Mutating a nanobody against an ANR family transcriptional regulator

The target, an ANR family transcriptional regulator from Enterobacterales: MDKYHQFARIAVKAECDECYLTALQFWQKSIKTKEGYLHREWVNKRIEMCKNKIARKQKNSYQFYAK

The starting binder, a nanobody: EVQLVESGGGVVQPGGSLRLSCAASGFIIRSYSMYWYRQAAGIERELIASISTRGTAFYVDSVKGRFTISRDNSENTMYLQMNSLRAEDTGLYYCAKDGPGDSFVDTDDLGIALVWGQGTLVTVSS

Predicted starting complex, target first:
């Protein structure tokens, strides 16, 4: 299994576990590989999705603690 | 006030073991994904291990099989058990929490805010 697929597999599993920062980091690792360039449009969409999930989680946590 | 305090770092011979602790206050550790990063000299911090709220652990290849992340919810503390240490494991180790807090550290060019501790130094040297 090449490096792109190794990282992408971890990123997908992290997404399934809602561990979006881990998923984001491994998607970023995947795009920096030799093979990752071929998948860059897909990976960039996953990166954007992970960023959006993280932002929603941070926003909700801030509202909870912002009293 | 969300705080993370790392401890357990030190000087150890190659092949040795250390257990790092990350004591959390101001939040319930079980409710968040928790992370270990390390920073070697001249290198940006890298994510090396994480644990999800469901208890699933993730590791980068360089530490997989040697390091174990865990948490003790009753003590509100996360751990990193480091075995078979190598010289390249030398660095400053940080724990981190996603979500809001008083601390912000750039985790790449993403601008994602994390709560960080002060770090604990691990030196692997003969």

The site is mostly helical, spanning target residues K3 to Q28 and K51 to Y65, with E18 and C19 in a loop. Numbering is sequential along each chain. All structures and outcomes here are computed, and none has been checked by experiment. Each candidate is made from the parent, the best binder so far, and its mutations carry forward only if it improves on that parent.

What would you expect from Y32V, T56N, D98V and I112V together? Expect roughly unchanged binding. Binder position 98 trades a salt bridge with target K57 for packing on L21 and Q58, and position 56 keeps its hydrogen bond to target D17. The binder loses Y32's hydrogen bond to target Y65 and some packing from positions 112 and 114, so gains and losses may cancel.

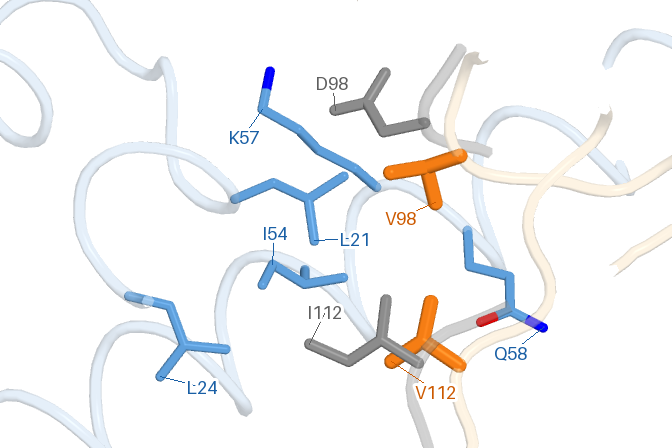
I112V and D98V near target L21, I54 and K57, with old side chains gray, new ones orange and target residues blue. Only one of the repeated predictions is pictured each time, with dashes for its possible hydrogen bonds; the discussion ignores those that don't recur across predictions.

Would you keep or drop a candidate with S52R, R54N, P100N and I112M? Drop it; predicted binding suffers. No reliable pose emerges, so any explanation rests on the parent's contacts. There, binder S52 and R54 both hold target D17, an arrangement that a bulky arginine at 52 and a neutral asparagine at 54 could disrupt.

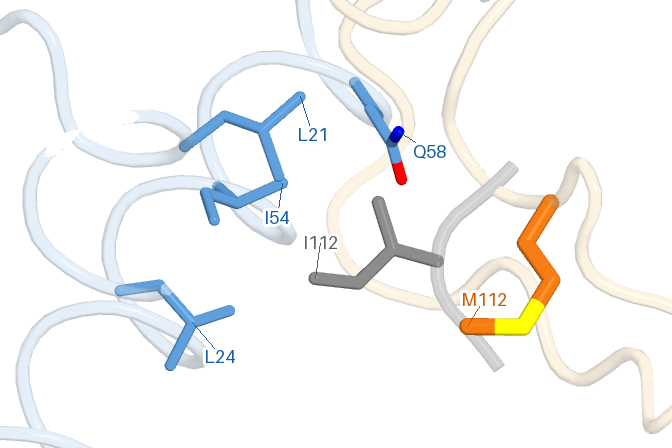
I112M overlaid on the parent's pose, near target L21, L24 and I54.

Do L110A and I112D make this a weaker binder? Yes, it is predicted to be weaker, and its placement is uncertain. These CDR3 residues cover a largely nonpolar patch that includes target L21, L24 and I54. Alanine probably covers too little, while aspartate at 112 would put a charge against hydrocarbon.

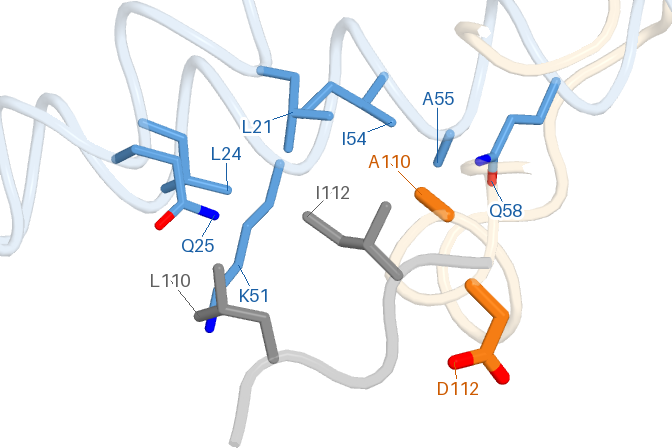
L110A and I112D overlaid on the parent's pose, near target L21, L24, K51 and I54.

Is Y59N with G99L a gain or a loss? Seemingly a loss in modelled binding, with no clear pose. Binder Y59 only grazes target I10 and F26, as G99 does target Q58, so the contacts do not explain the result.

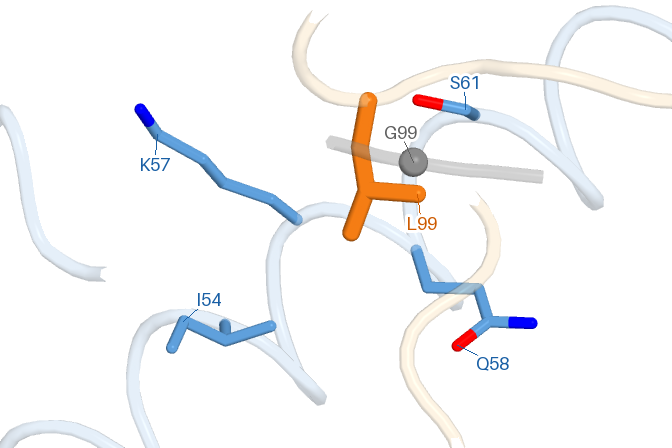
G99L near target I54, K57, Q58 and S61.

Do S33R and L110K leave the target bound more firmly than the parent does? No, less firmly, by prediction. The candidate finds no dependable placement. Binder L110 lies against target K51, so a lysine there might be repelled, though the large arginine near target E18 and C19 could also be responsible.

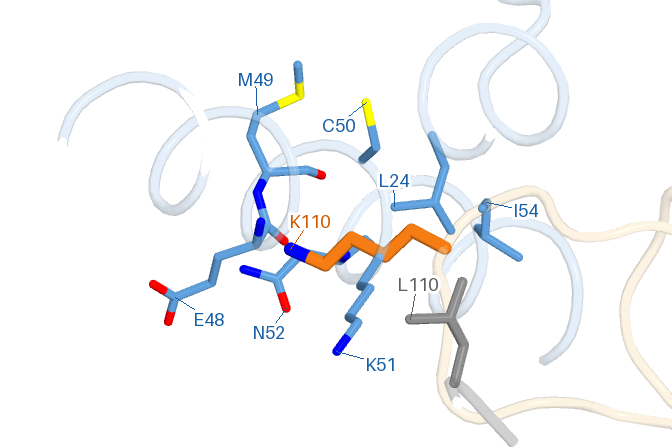
L110K overlaid on the parent's pose, near target L24, K51 and I54.

Do Y32S, S33K, R54V and F58L make the nanobody bind better? No, it is predicted to bind worse, and its pose is unresolved. Valine cannot keep binder R54's salt bridge to target D17, serine is probably too short to reach target Y65, and leucine offers less packing surface than the ring of binder F58.

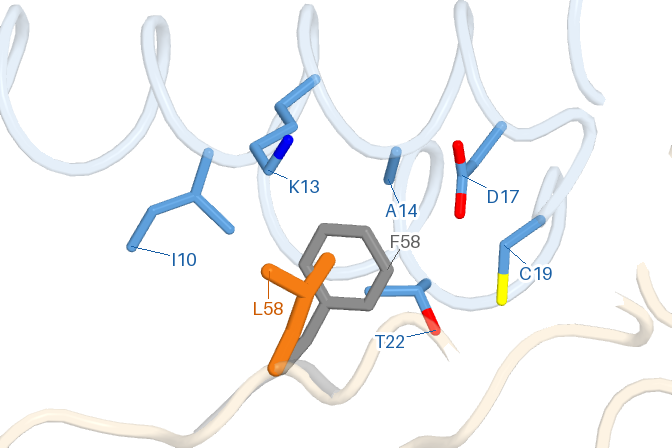
F58L overlaid on the parent's pose, near target I10, K13, A14 and T22.

What would you expect from S50L with D98L? Expect weaker binding. Leucine can form neither binder S50's hydrogen bond to target T22 nor binder D98's salt bridge to target K57. With no trustworthy pose, this candidate alone cannot show which change matters.

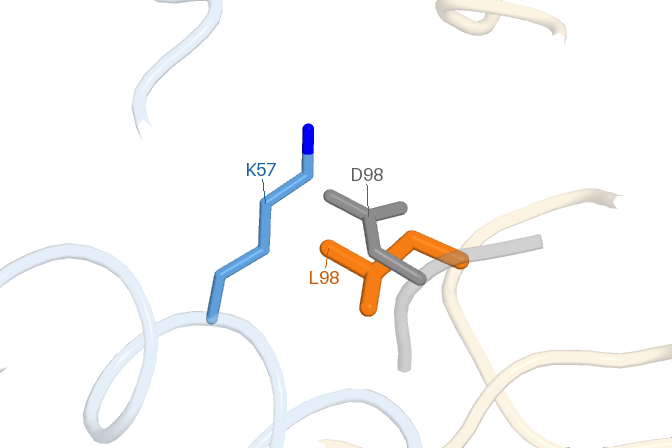
D98L beside target K57.

Would you keep or drop the combination of Y35F, T56Y, A113Q and L114Y? Drop it; computed binding declines, and the geometry is uncertain. In the parent, T56 hydrogen-bonds to target D17, the backbone of A113 bonds to target Q58, and Y35 and L114 rest on target L21. Larger side chains at 56, 113 and 114 may crowd these contacts.

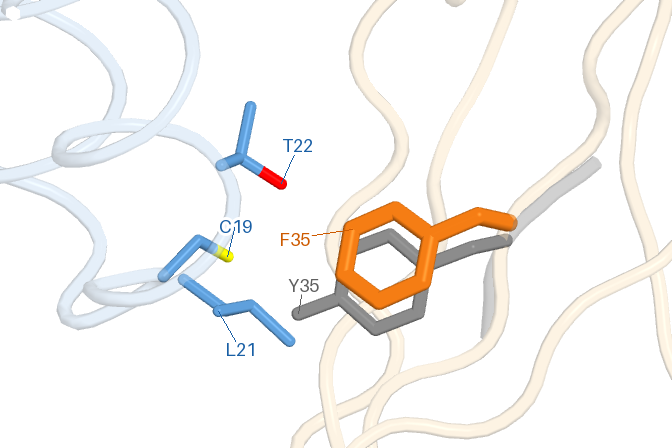
Y35F near target C19, L21 and T22.

Do S52T and T53S weaken the binder? Yes, the prediction is weaker, with no settled pose. Binder T53 has no lasting target contact, whereas S52 hydrogen-bonds to target D17 and fits against target C19. Threonine retains a hydroxyl, but its extra methyl may not fit there.

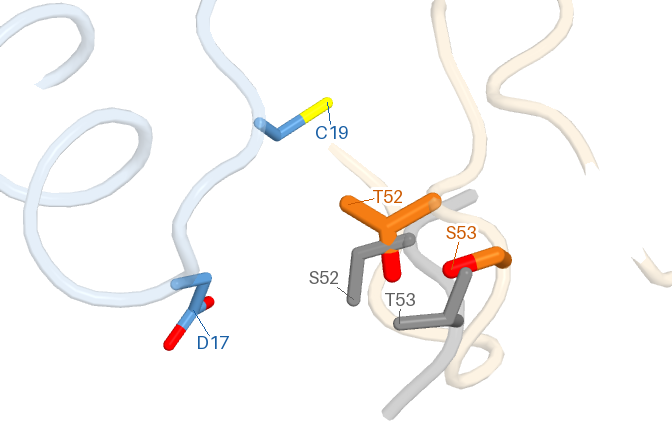
S52T and T53S near target D17 and C19.

Is S33E with F58V a gain or a loss? The prediction points to a loss and gives no firm placement. Binder F58 spreads across target I10, K13, A14, C19 and T22, a surface valine is unlikely to cover. Glutamate at 33 might also be repelled by target E18.

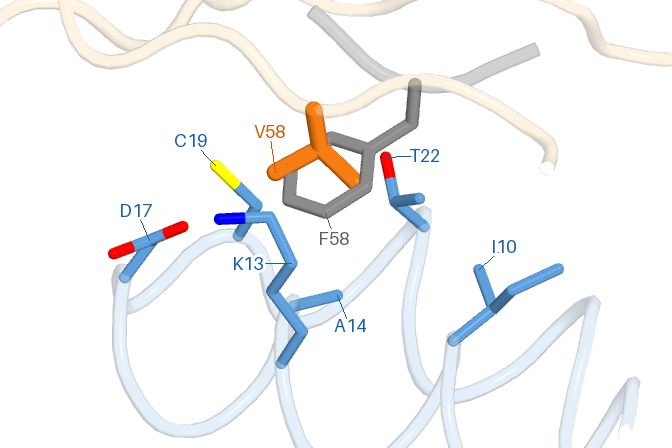
F58V near target I10, K13, A14, C19 and T22.

Is the target held more firmly after F58W and T107Y? No, less firmly in the model, and the pose is doubtful. Tryptophan may be too large for the space binder F58 fills. Binder T107 makes no steady contact, but an effect from its replacement cannot be excluded.

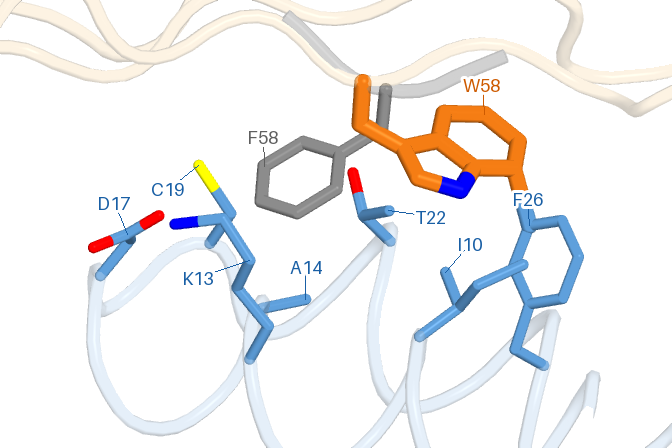
F58W near target I10, K13, C19, T22 and F26.

Do T53S and F104D improve binding? No, predicted binding stays about the same, and the parent stands. Neither position engages the target steadily before or after, although binder L110 loses its packing on target K51. The tolerance of T53S here suggests that S52T caused the setback when those two were paired.

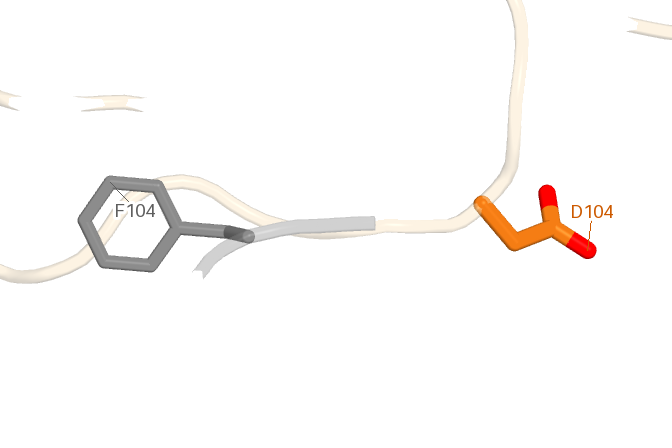
F104D with the parent overlaid on the new pose and no target residue close enough to draw.

What would you expect from R54Y, D98E, G99A and I112L? Expect weaker binding, with no well-defined pose. Tyrosine removes the charge that pairs binder R54 with target D17. The other mutations look mild, but could alter how CDR3 meets target L21, I54 and K57.

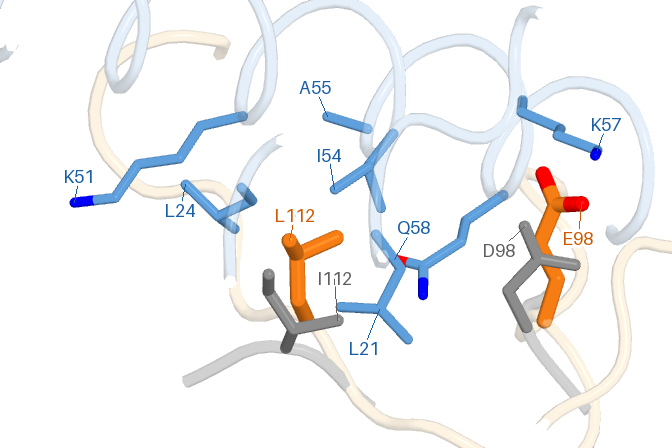
I112L and D98E overlaid on the parent's pose, near target L21, I54 and K57.

Would you keep or drop R54F, F58M, L110Q and A113T as a set? Drop it; modelled binding suffers, and no convincing pose appears. The binder gives up its salt bridge to target D17, its aromatic ring against target A14 and C19, and its leucine against target L24. Any of these could contribute.

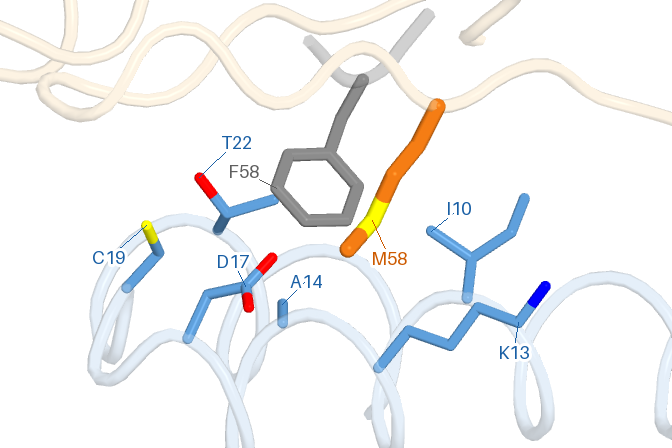
F58M near target K13, A14, C19 and T22.

Do D98L and P100G make this a weaker binder? No, a stronger one by prediction, and it becomes the parent. Binder position 98 exchanges its salt bridge with target K57 for packing on L21 and I54, nonpolar residues that plausibly suit leucine. Binder G100 only brushes target S61, but replacing proline may let CDR3 settle differently. The earlier loss with S50L and D98L now points toward S50L, unless L98 needs G100.

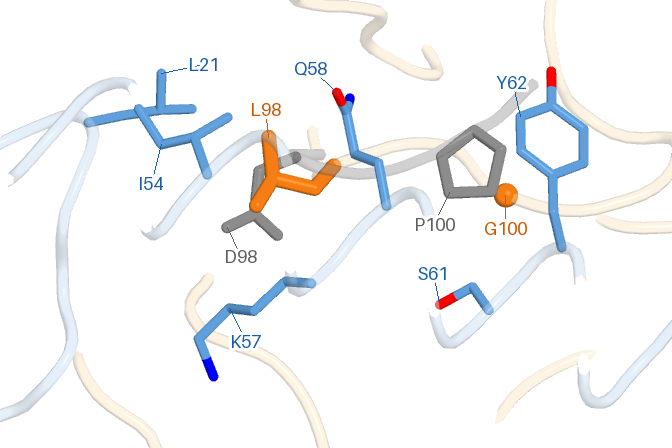
D98L and P100G near target L21, I54, K57 and S61.

Is Y35A with G101Y a gain or a loss? Seemingly a large loss in predicted binding, leaving no reliable pose. Alanine removes the ring that binder Y35 sets against target C19 and L21. Binder G101 lightly touches target Y62 and Y65, where a tyrosine may lack room.

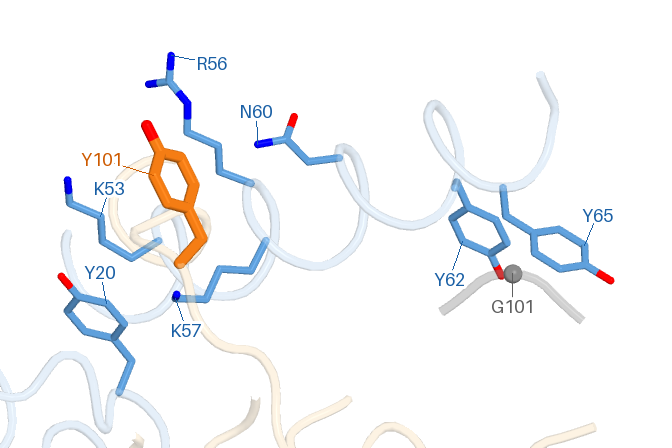
G101Y overlaid on the parent's pose, near target K57, Y62 and Y65.

Do I29F and L110F leave the target bound more firmly? Yes, more firmly in the model, so both carry forward. In the parent, L110 packs only against target K51, while phenylalanine also reaches target L24 and Q28. Binder position 29 makes no steady contact either way, yet nearby S31 gains a backbone hydrogen bond to target K57, and binder Y32 gains packing on that lysine and a hydrogen bond to target S61. Either mutation could be helping.

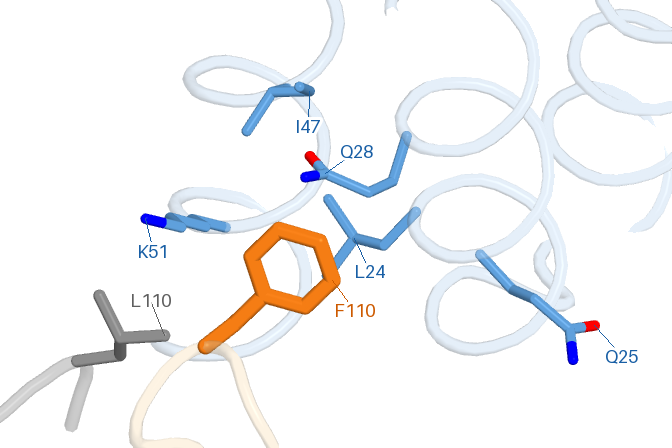
L110F with the parent overlaid on the new pose, near target L24, Q28 and K51.

Do T53S, F104S, D109E and F110D make the nanobody bind better? Yes, predicted binding goes up, and this candidate becomes the parent. Of the mutated positions, only 110 contacts the target steadily. Aspartate there gives up target L24 but hydrogen-bonds to Q28 and forms a salt bridge with K51, a charge match that may explain the gain. Elsewhere, binder S52 gains packing on target C19, and binder R54 packs on target D17 and pairs with E18. Backbone hydrogen bonds to target Q25 and Q58 disappear, as does binder L98's contact with target L21.

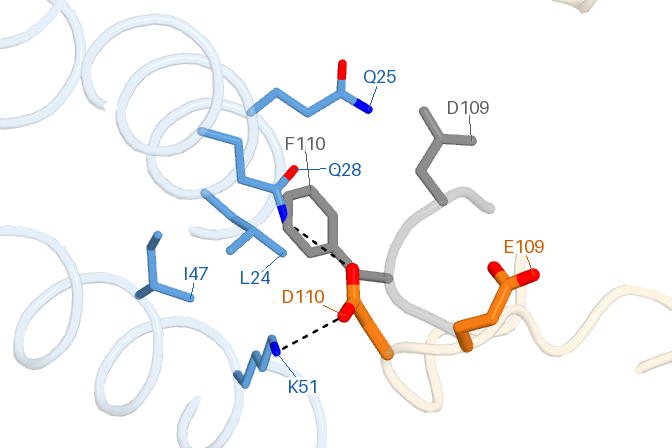
F110D and D109E near target L24, Q28 and K51.

What would you expect from S52M with R54Q? Expect much weaker binding, with no credible placement. Methionine would force a long side chain into binder S52's place against target D17 and C19 while removing its hydroxyl. Glutamine cannot keep binder R54's salt bridge to target E18. Together they probably undo CDR2's hold on this acidic spot.

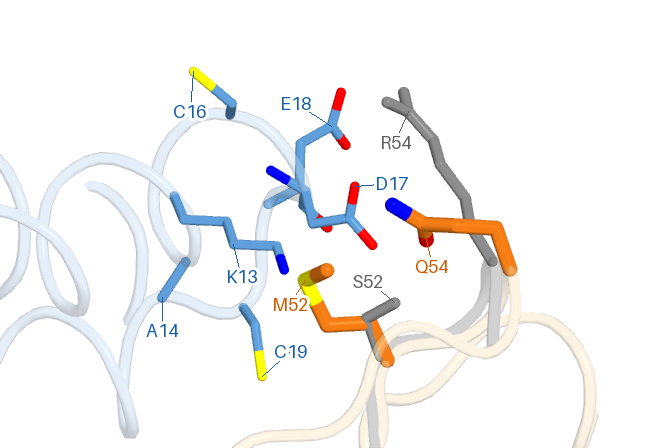
S52M and R54Q overlaid on the parent's pose, near target D17, E18 and C19.

The best design overall carries I29F, T53S, D98L, P100G, F104S, D109E and L110D relative to the start. It is predicted to bind far better than the starting binder, with a confidently modelled interface.

Its sequence: EVQLVESGGGVVQPGGSLRLSCAASGFIFRSYSMYWYRQAAGIERELIASISSRGTAFYVDSVKGRFTISRDNSENTMYLQMNSLRAEDTGLYYCAKLGGGDSSVDTDEDGIALVWGQGTLVTVSS

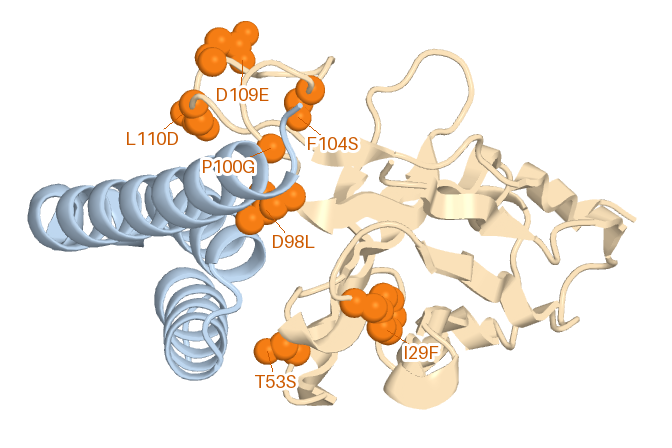
The final complex, with the target pale blue, the binder pale orange and side chains that differ from the start as orange spheres.

The predictions favor a binder whose CDR2 meets target D17, E18 and T22 with polar groups: small serines at 50 and 52, arginine at 54 and a hydrogen-bonding residue such as threonine at 56. Beside these, they favor the rings of binder Y35 and F58 around target C19. In the best design, binder S31 and Y32 also hold target K57 and S61, while framework residues L47 and D61 meet target Q25 and K3.

In CDR3, the predictions favor nonpolar side chains at 98, 112 and 114 over target L21 and I54, with leucine at 98 accompanied by glycine at 100. Position 110 accepts leucine or phenylalanine, but the best design has aspartate there, facing target Q28 and K51. Positions 53 and 104 appear tolerant. The changes to avoid are enlarging binder S50 or S52, neutralizing R54, replacing Y35 or F58, and placing a positive charge at 110 or a negative one at 112. Because every candidate combines mutations, each of these preferences remains an inference.